# Engineering an antibody interface against a DUF6894 protein

The target was a DUF6894 domain-containing protein from Rhizobiaceae, possibly a single domain of it: MSRYYFDLRNGDGPLRDEHGIEIGTRSDIVHEVTKILVGLASDELPTTDRATISVKVRDEDGKVLSVSTLFFRHEWIDVR

The starting antibody Fv comprised heavy-chain and light-chain variable domains: VH: EVQLVQSGAEVKKPGASVKVSCKASGYTFTNYRMHWVRQAPGQGLEWIGYINPRRGRTTYRRKFQGRVTMTADTSTSTVYMELSSLRSEDTAVYYCARILTFYHPRAFAYWGQGTLVTVSS VL: DVQVTQSPSSLSASVGDRVTITCRSSQSPLPLLPIQDPSWYLHKPGKAPQLLIYEASKRASGVPDRFSGSGSGTDFTLTISSLQPEDFATYYCQQSSGGLRTFGQGTKVEIK

Predicted starting complex, target first:
Amino acid sequence: MSRYYFDLRNGDGPLRDEHGIEIGTRSDIVHEVTKILVGLASDELPTTDRATISVKVRDEDGKVLSVSTLFFRHEWIDVR
Amino acid sequence: EVQLVQSGAEVKKPGASVKVSCKASGYTFTNYRMHWVRQAPGQGLEWIGYINPRRGRTTYRRKFQGRVTMTADTSTSTVYMELSSLRSEDTAVYYCARILTFYHPRAFAYWGQGTLVTVSS
Amino acid sequence: DVQVTQSPSSLSASVGDRVTITCRSSQSPLPLLPIQDPSWYLHKPGKAPQLLIYEASKRASGVPDRFSGSGSGTDFTLTISSLQPEDFATYYCQQSSGGLRTFGQGTKVEIK
């Protein structure tokens, strides 16, 4: 078990996680990042036709372990 | 030691405006949305909207659009909610509430003490 | 807009009773996503609301283990396994949809 930090970047700019989450395995980190991205998207996507949400996973020593990005774009193609 | 301290009770006449403040301490103010929730006498909790203080972005429930304005002052770590064109049904206790974490933004973990706004003729 | 209905609207119970409150929304916010919603709050007159449960089943810090949450989809339950005198209050569930937040109408729990 170690504490990992989930730094966010979206339309409001960067946000450094000061709280963190205790997590035991690398696969649990991926599950947590996925839950975070999906949860943030559910708040943001209904109000926009374009969004980018990025999460960096950082360990206690400040080392970046992964970056995950969700991108959404909606375009109507049947109009002139 | 997150603390949210709200301004004192207010008495207003119909048609006036009220501005309630919520001063935050114990955390990085710009990292968290601030929500406002009210409770009228004998009624349940009613969500009004939120502000993201980093860039001042707001979302309001449609019922309040056009009457509510939320602002943030990062130099004092204070959020304001102004409600205009007051009516008697706006009499309520108004709470500011901070989310648990920015990546779990749907739970209100920290609440101000509440501000009673009374609208009477 | 999501409609959120709690059952019952009020109840009377004795200390030691098991109490169950349900929360139903008009639709699951995103049925293909593993979002655990709602949150549950305790509210006493003259005090700010207190978060009890978040993400349907997770207890907030300092909340006694007699409080538990369960459910999925549009149907959720708050359970108090053994009611204590300090548990008389109004309980609210709160759902989220599209950036909006909606509280249920509340369930008043009275101690006999």

Residues are numbered sequentially along each chain, not by an antibody scheme. Every structure and binding outcome here was computed, and none was measured.

The site combined an exposed target loop running from Gly11 to Gly20, a hydrophobic patch around Leu8, Ile21 and Ile36, and a helical face bearing Lys35, Gly39 and Asp43. In the starting model, CDR-H2 made polar contacts around target Asp12, while CDR-H3 laid heavy-chain Phe102 and Tyr103 across the loop and patch. Heavy-chain Arg33 and light-chain Arg101 formed salt bridges with target Asp43. Each candidate was built on the best design so far, called the baseline, and compared with it.

## 1. Heavy-chain position 102

Heavy-chain Phe102→Pro was predicted to be beneficial and became the baseline. In CDR-H3, phenylalanine had lain against target Leu8, Leu15, Arg16 and Asp17, whereas proline kept only Leu15. However, heavy-chain Tyr103 now reached target Leu8, and heavy-chain Tyr32 hydrogen-bonded to target His19. The compact, rigid proline may have shaped the loop so that other side chains fitted better.

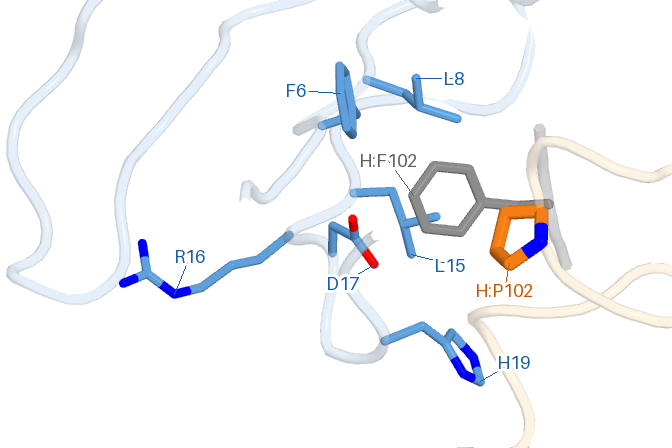
Heavy-chain Phe102→Pro, with the old side chain gray, the new one orange, and target residues including Leu8, Leu15 and Asp17 blue. Here and below, any dashes link polar atoms that lie close in one sampled model; the discussion ignores those that don't recur across predictions.

## 2. Heavy-chain position 103

Heavy-chain Tyr103→Ile left predicted binding essentially unchanged, so tyrosine stayed. Isoleucine preserved packing with target Leu8, Ile21 and Ile36 and added Phe6, but gave up the hydrogen bond to Asp17. Elsewhere, heavy-chain Arg106 lost helix contacts while the light chain gained some. An aliphatic group apparently suited the hydrophobic patch, with gains and losses roughly balancing.

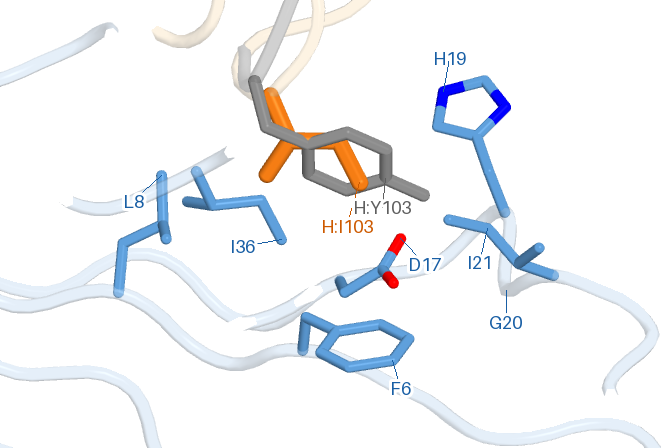
Heavy-chain Tyr103→Ile among target Phe6, Leu8, Asp17, Ile21 and Ile36.

## 3. Heavy-chain position 31 and light-chain position 98

Heavy-chain Asn31→Phe + light-chain Gly98→Ile ranked level with the baseline and was not retained. In CDR-H1, phenylalanine rested on target Leu15 as asparagine had. In CDR-L3, isoleucine packed against target Pro46, which glycine had only grazed. Heavy-chain Tyr103 and Arg106 lost contact with target Leu8 and Gly39, respectively, perhaps cancelling any benefit from the added hydrophobic surface.

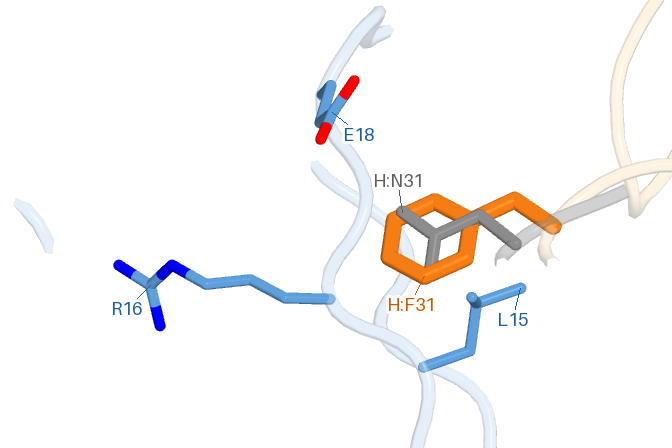
Heavy-chain Asn31→Phe beside target Leu15, Arg16 and Glu18.

## 4. Heavy-chain position 31

Heavy-chain Asn31→Asp was expected to reduce affinity and was set aside. Either side chain packed against target Leu15, so the direct contact did not explain the result. The losses lay in CDR-H3: heavy-chain Thr101 stopped packing against target His19, and heavy-chain Arg106 lost its packing with target Gly39 and its salt bridge to Asp43.

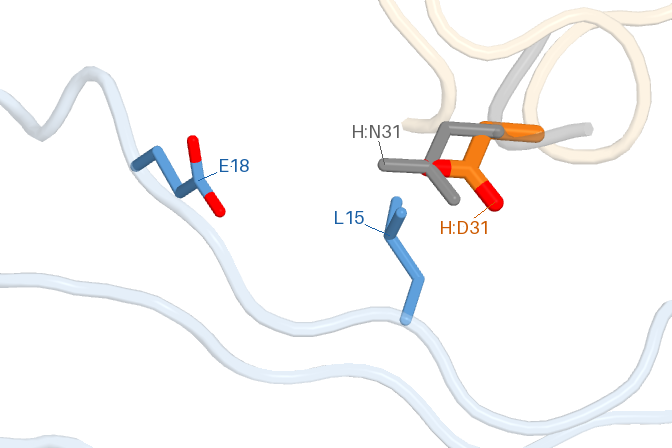
Heavy-chain Asn31→Asp near target Leu15 and Glu18.

## 5. Heavy-chain position 32 and light-chain position 55

Heavy-chain Tyr32→Lys + light-chain Glu55→Asp ranked lower, leaving the baseline in place. The tyrosine had hydrogen-bonded to target His19, and the CDR-L2 glutamate had formed a salt bridge with target Lys35. Neither new residue held a steady contact. Aspartate keeps the charge but is a methylene shorter, so it probably lacked the reach, although either replacement could have caused the decline.

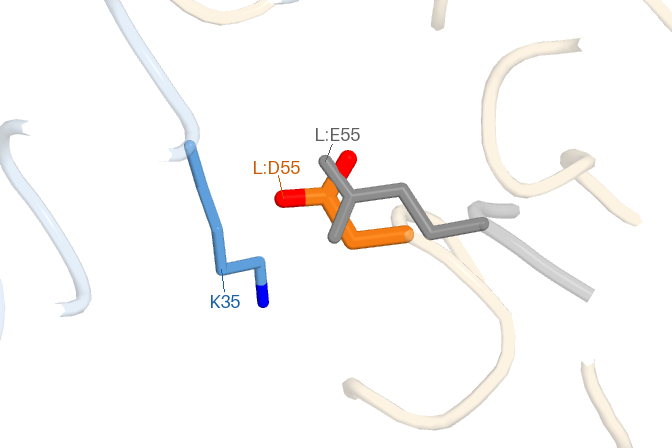
Light-chain Glu55→Asp with target Lys35.

## 6. Heavy-chain position 105 and light-chain position 33

Heavy-chain Pro105→Gln + light-chain Leu33→Trp was predicted to be neutral, and neither was carried forward. Glutamine, like proline, only brushed the target helix. In CDR-L1, tryptophan gave up leucine's packing against target Val38 and found no stable partner. Contacts were also traded elsewhere, with heavy-chain Thr28 gaining a hydrogen bond to target Glu18 as heavy-chain Tyr32 lost its bond to target His19.

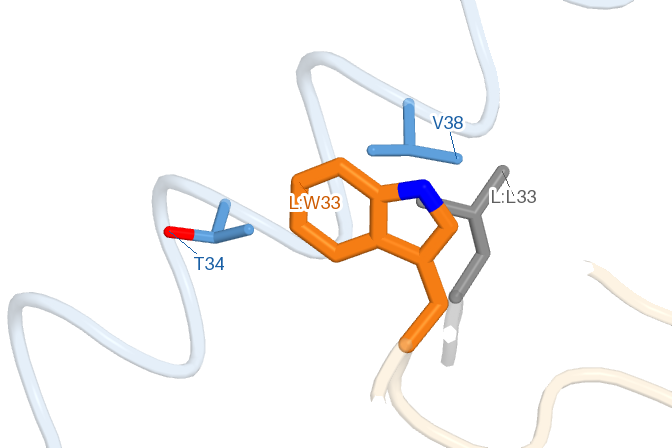
Light-chain Leu33→Trp near target Thr34 and Val38.

## 7. Heavy-chain position 54

With heavy-chain Arg54→Lys, predicted binding was about the same, and the baseline stood. This CDR-H2 arginine had hydrogen-bonded to the backbone of target Asp12 and Pro14, a stretch that lysine merely skimmed. Those bonds seemed dispensable, possibly because a long, positive side chain remained near the acidic loop.

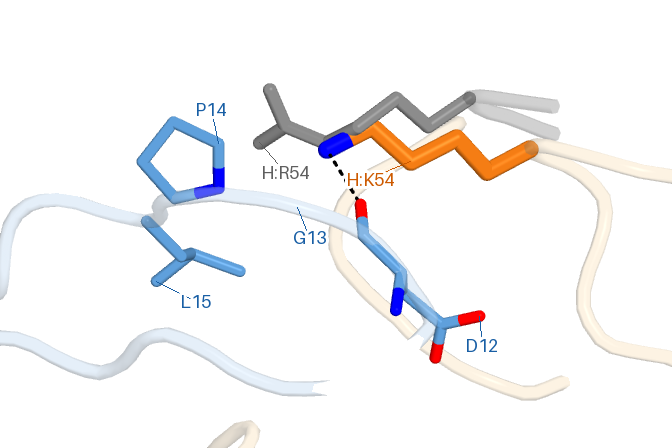
Heavy-chain Arg54→Lys alongside target Asp12, Gly13, Pro14 and Leu15.

## 8. Light-chain position 33

Light-chain Leu33→Met was expected to have little effect on affinity and was not adopted. Methionine covered target Val38 as leucine had, consistent with one medium-sized hydrophobic side chain standing in for another.

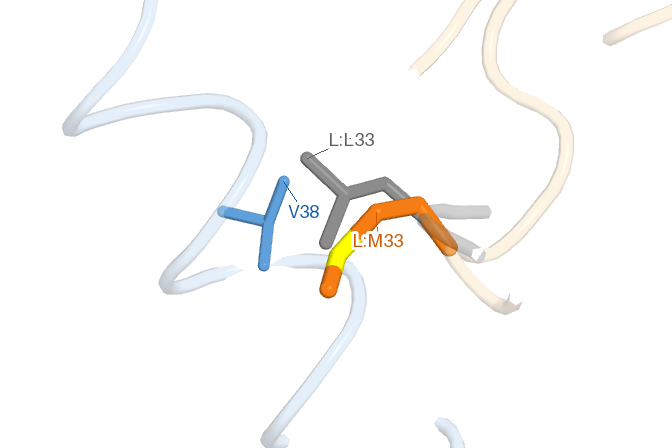
Light-chain Leu33→Met beside target Val38.

## 9. Heavy-chain position 106

Heavy-chain Arg106→His ranked higher and joined Pro102 in the baseline. Histidine kept this CDR-H3 position's hydrogen bonds to target Ser42 and the Gly39 backbone, while the salt bridge to Asp43 became a hydrogen bond. Heavy-chain Tyr103 gained packing with target Phe6, and light-chain Lys58 paired with target Glu32, although light-chain Glu55 also approached that like charge. The shorter side chain may have let the antibody settle better against the helix.

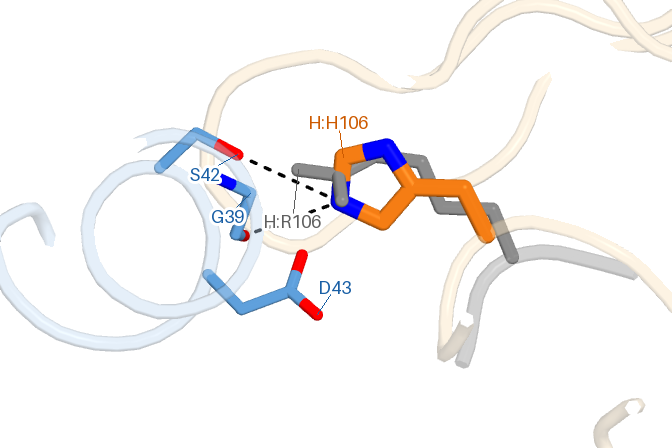
Heavy-chain Arg106→His with target Gly39, Ser42 and Asp43.

## 10. Heavy-chain positions 101 and 103

Heavy-chain Thr101→His + Tyr103→Phe was predicted to be deleterious and was discarded. Position 101 made only glancing contact before and after. Phenylalanine still packed against target Phe6, Leu8 and Ile36, but lost Ile21 and the hydrogen bonds to Asp17 and the Gly20 backbone. The missing hydroxyl was a plausible contributor, but isoleucine had been tolerated without one on an earlier baseline, and the histidine's effect was not separated.

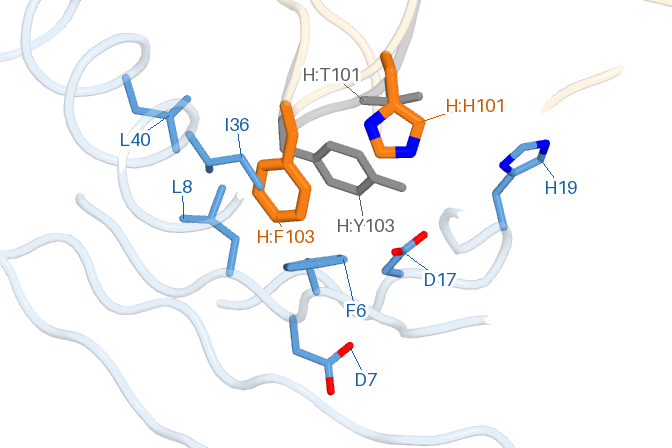
Heavy-chain Thr101→His + Tyr103→Phe near target Phe6, Leu8, Asp17, His19 and Ile36.

## 11. Heavy-chain position 102 and light-chain position 35

Predicted binding was reduced by heavy-chain Pro102→Phe + light-chain Ile35→Pro, so the baseline remained. Phenylalanine recovered its broad contact with target Leu8, Leu15, Arg16 and Asp17, but heavy-chain Tyr103 lost target Phe6 and Leu8. The light-chain position stayed at the fringe of target Lys35. As in candidate 1, the adjacent aromatic rings appeared to compete, though the new CDR-L1 proline could also have mattered.

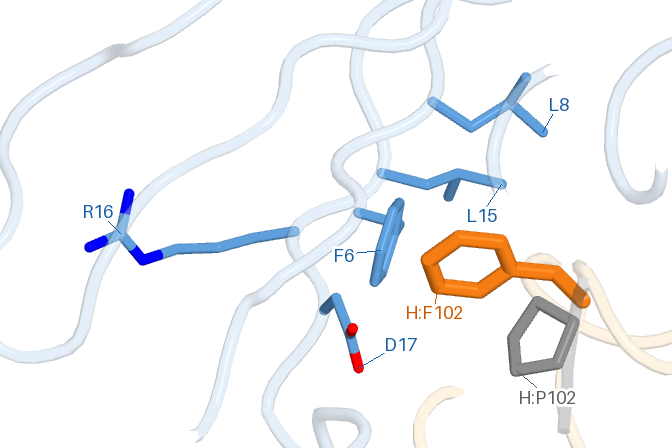
Heavy-chain Pro102→Phe among target Phe6, Leu8, Leu15, Arg16 and Asp17.

## 12. Heavy-chain position 102 and light-chain position 36

Heavy-chain Pro102→Ile + light-chain Gln36→Phe ranked below the baseline and was dropped. Isoleucine touched target Asp17 as well as Leu15, while heavy-chain Tyr103 again lost target Leu8. Phenylalanine lay along target Val38, Gly39 and Ser42 but could not reproduce glutamine's hydrogen bond to the Lys35 backbone. Either loss might have outweighed the new packing.

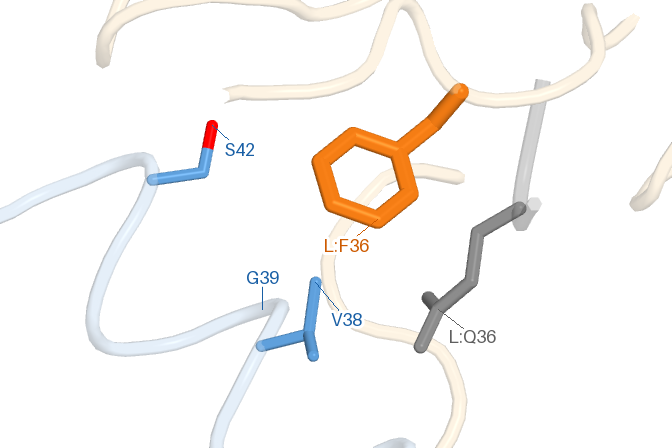
Light-chain Gln36→Phe near target Val38, Gly39 and Ser42, with the old binder superimposed on the new pose.

## 13. Heavy-chain positions 55 and 102

Heavy-chain Arg55→Tyr + Pro102→Asn was expected to reduce affinity, and neither replacement was kept. In CDR-H2, a hydrogen bond to the target Gly11 backbone gave way to packing against Asp12 and Gly13. Asparagine preserved proline's contact with target Leu15, yet heavy-chain Tyr103 lost target Leu8. This hinted that proline offered backbone restraint as well as small size, though the paired replacements left the cause open.

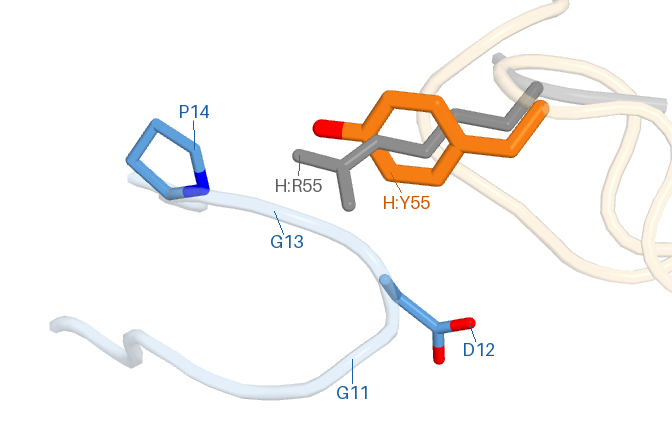
Heavy-chain Arg55→Tyr beside target Gly11, Asp12, Gly13 and Pro14.

## 14. Heavy-chain position 54

Heavy-chain Arg54→Val was predicted to be deleterious, so arginine was retained. Valine lost the hydrogen bond to the target Pro14 backbone and scarcely reached Asp12. Because lysine had lost that bond without penalty, the likelier explanation was the removal of positive charge or length, or the introduction of a β-branched residue.

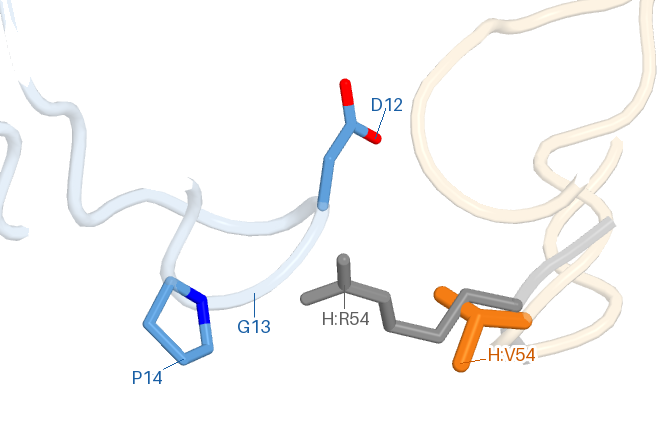
Heavy-chain Arg54→Val near target Asp12, Gly13 and Pro14.

## 15. Heavy-chain positions 33 and 105

Heavy-chain Arg33→Ser + Pro105→Leu was expected to enhance affinity, and both entered the baseline. Serine made no steady contact, forfeiting arginine's salt bridges to target Asp12 and Asp43. Leucine extended proline's packing against target Leu40 to include Gly39, while heavy-chain His106 lost its contacts with target Gly39 and Ser42.

A glycine leaves an open surface on a helix, which leucine may have covered well. Removing arginine may also have relieved crowding or the cost of burying a charge. Neither replacement was tested alone, so the gain belonged to the pair.

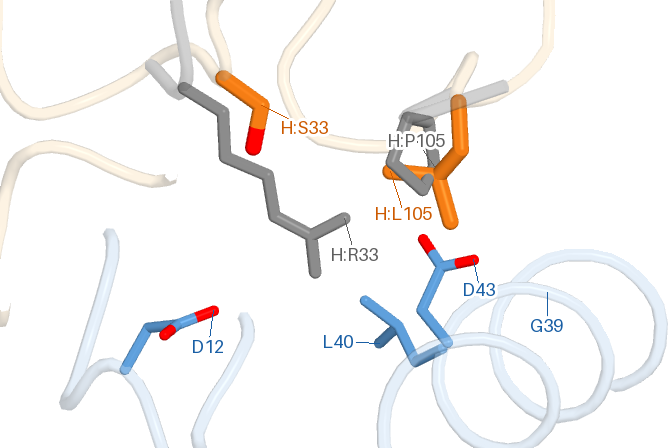
Heavy-chain Arg33→Ser + Pro105→Leu with target Asp12, Gly39, Leu40 and Asp43.

## 16. Heavy-chain positions 102 and 105

Heavy-chain Pro102→Ile + Leu105→Pro ranked lower and was not carried forward. Isoleucine spread from target Leu15 onto Leu8 and Asp17, but the restored proline lost leucine's packing against target Gly39 and Leu40. This fitted a useful role for leucine without isolating it, since the same isoleucine had also appeared in the lower-ranked candidate 12.

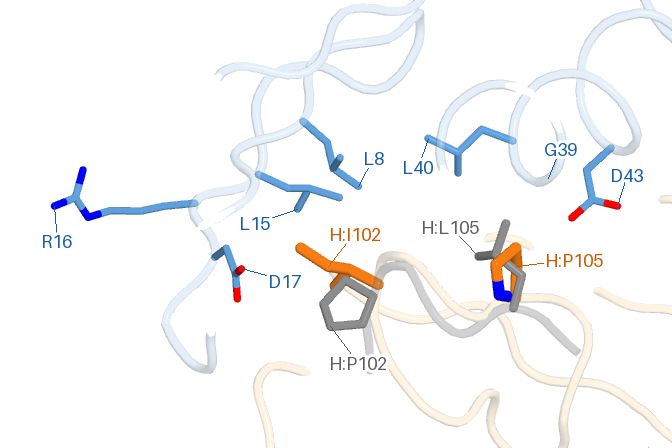
Heavy-chain Pro102→Ile + Leu105→Pro near target Leu8, Leu15, Asp17, Gly39 and Leu40.

## 17. Heavy-chain position 31

Heavy-chain Asn31→Asp, repeated on the current baseline, was predicted to be neutral and was not adopted. Packing against target Leu15 persisted, and this time no contacts were lost elsewhere. The penalty in candidate 4 therefore seemed to depend on the surrounding design, which had then included heavy-chain Arg106.

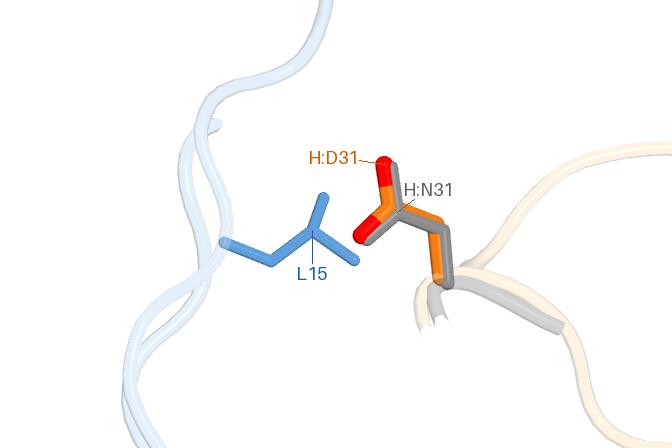
Heavy-chain Asn31→Asp beside target Leu15.

## 18. Heavy-chain position 57

After heavy-chain Arg57→His, predicted binding was reduced, and the baseline held. Histidine rested against target Thr47 instead of forming a salt bridge with Asp12, and heavy-chain Asn52 also stopped packing against that aspartate. Shorter and mostly uncharged, histidine was probably a poor substitute in this CDR-H2 ion pair.

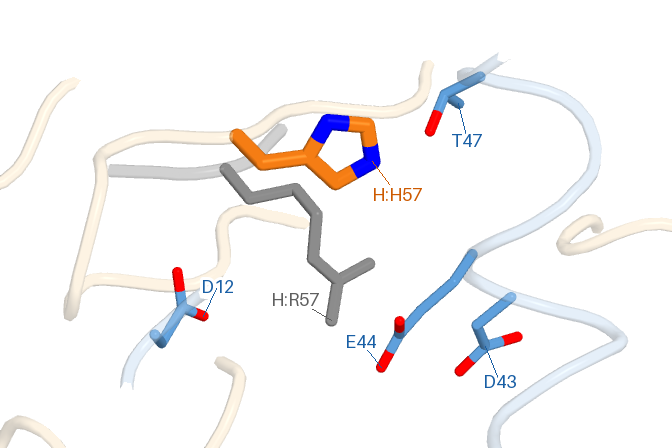
Heavy-chain Arg57→His with target Asp12, Asp43, Glu44 and Thr47.

## The resulting design

Candidate 15 was the best overall, carrying heavy-chain Arg33→Ser + Phe102→Pro + Pro105→Leu + Arg106→His and the original light chain. It ranked far higher than the starting design, and its interface was predicted with confidence.

Its sequence was: VH: EVQLVQSGAEVKKPGASVKVSCKASGYTFTNYSMHWVRQAPGQGLEWIGYINPRRGRTTYRRKFQGRVTMTADTSTSTVYMELSSLRSEDTAVYYCARILTPYHLHAFAYWGQGTLVTVSS VL: DVQVTQSPSSLSASVGDRVTITCRSSQSPLPLLPIQDPSWYLHKPGKAPQLLIYEASKRASGVPDRFSGSGSGTDFTLTISSLQPEDFATYYCQQSSGGLRTFGQGTKVEIK

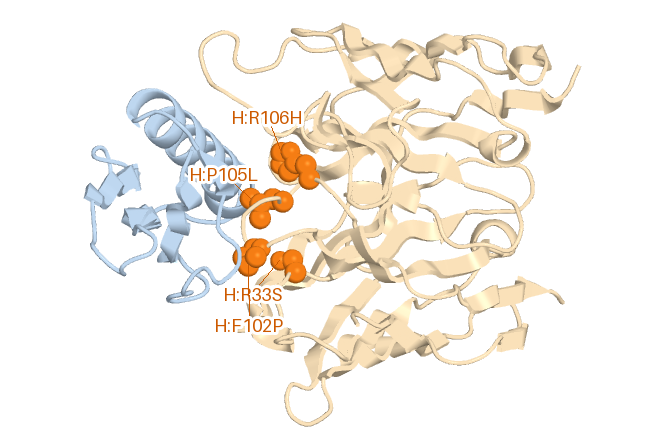
The whole final complex, with the target pale blue, the binder pale orange, and side chains that differ from the start as orange spheres.

## What this target wants from a binder

In CDR-H3, the predictions favored a compact, rigid heavy-chain Pro102 against target Leu15, next to a large hydrophobic side chain covering target Phe6, Leu8, Ile21 and Ile36. Heavy-chain Tyr103 filled that role and also hydrogen-bonded to target Asp17 and Gly20, though isoleucine was tolerated on an earlier baseline. Along the target helix, they preferred histidine to arginine at heavy-chain position 106, and favored heavy-chain Leu105 together with a small Ser33.

Around target Asp12, the predictions favored long, positive side chains: arginine at heavy-chain position 57, and arginine or lysine at 54. The best model also kept heavy-chain Tyr32 on target His19, heavy-chain Arg55 on target Gly11, and light-chain Gln36 and Glu55 on target Lys35, although these were tested only in paired replacements.

The predictions argued against shortening and neutralizing the CDR-H2 arginines, and every candidate that removed heavy-chain Pro102 ranked lower, always alongside another replacement. Candidates with extra hydrophobic bulk at heavy-chain position 31 or light-chain positions 33 and 98 brought no predicted gain. Overall, the models appeared to reward side chains that let their neighbors fit, even at the expense of their own contacts.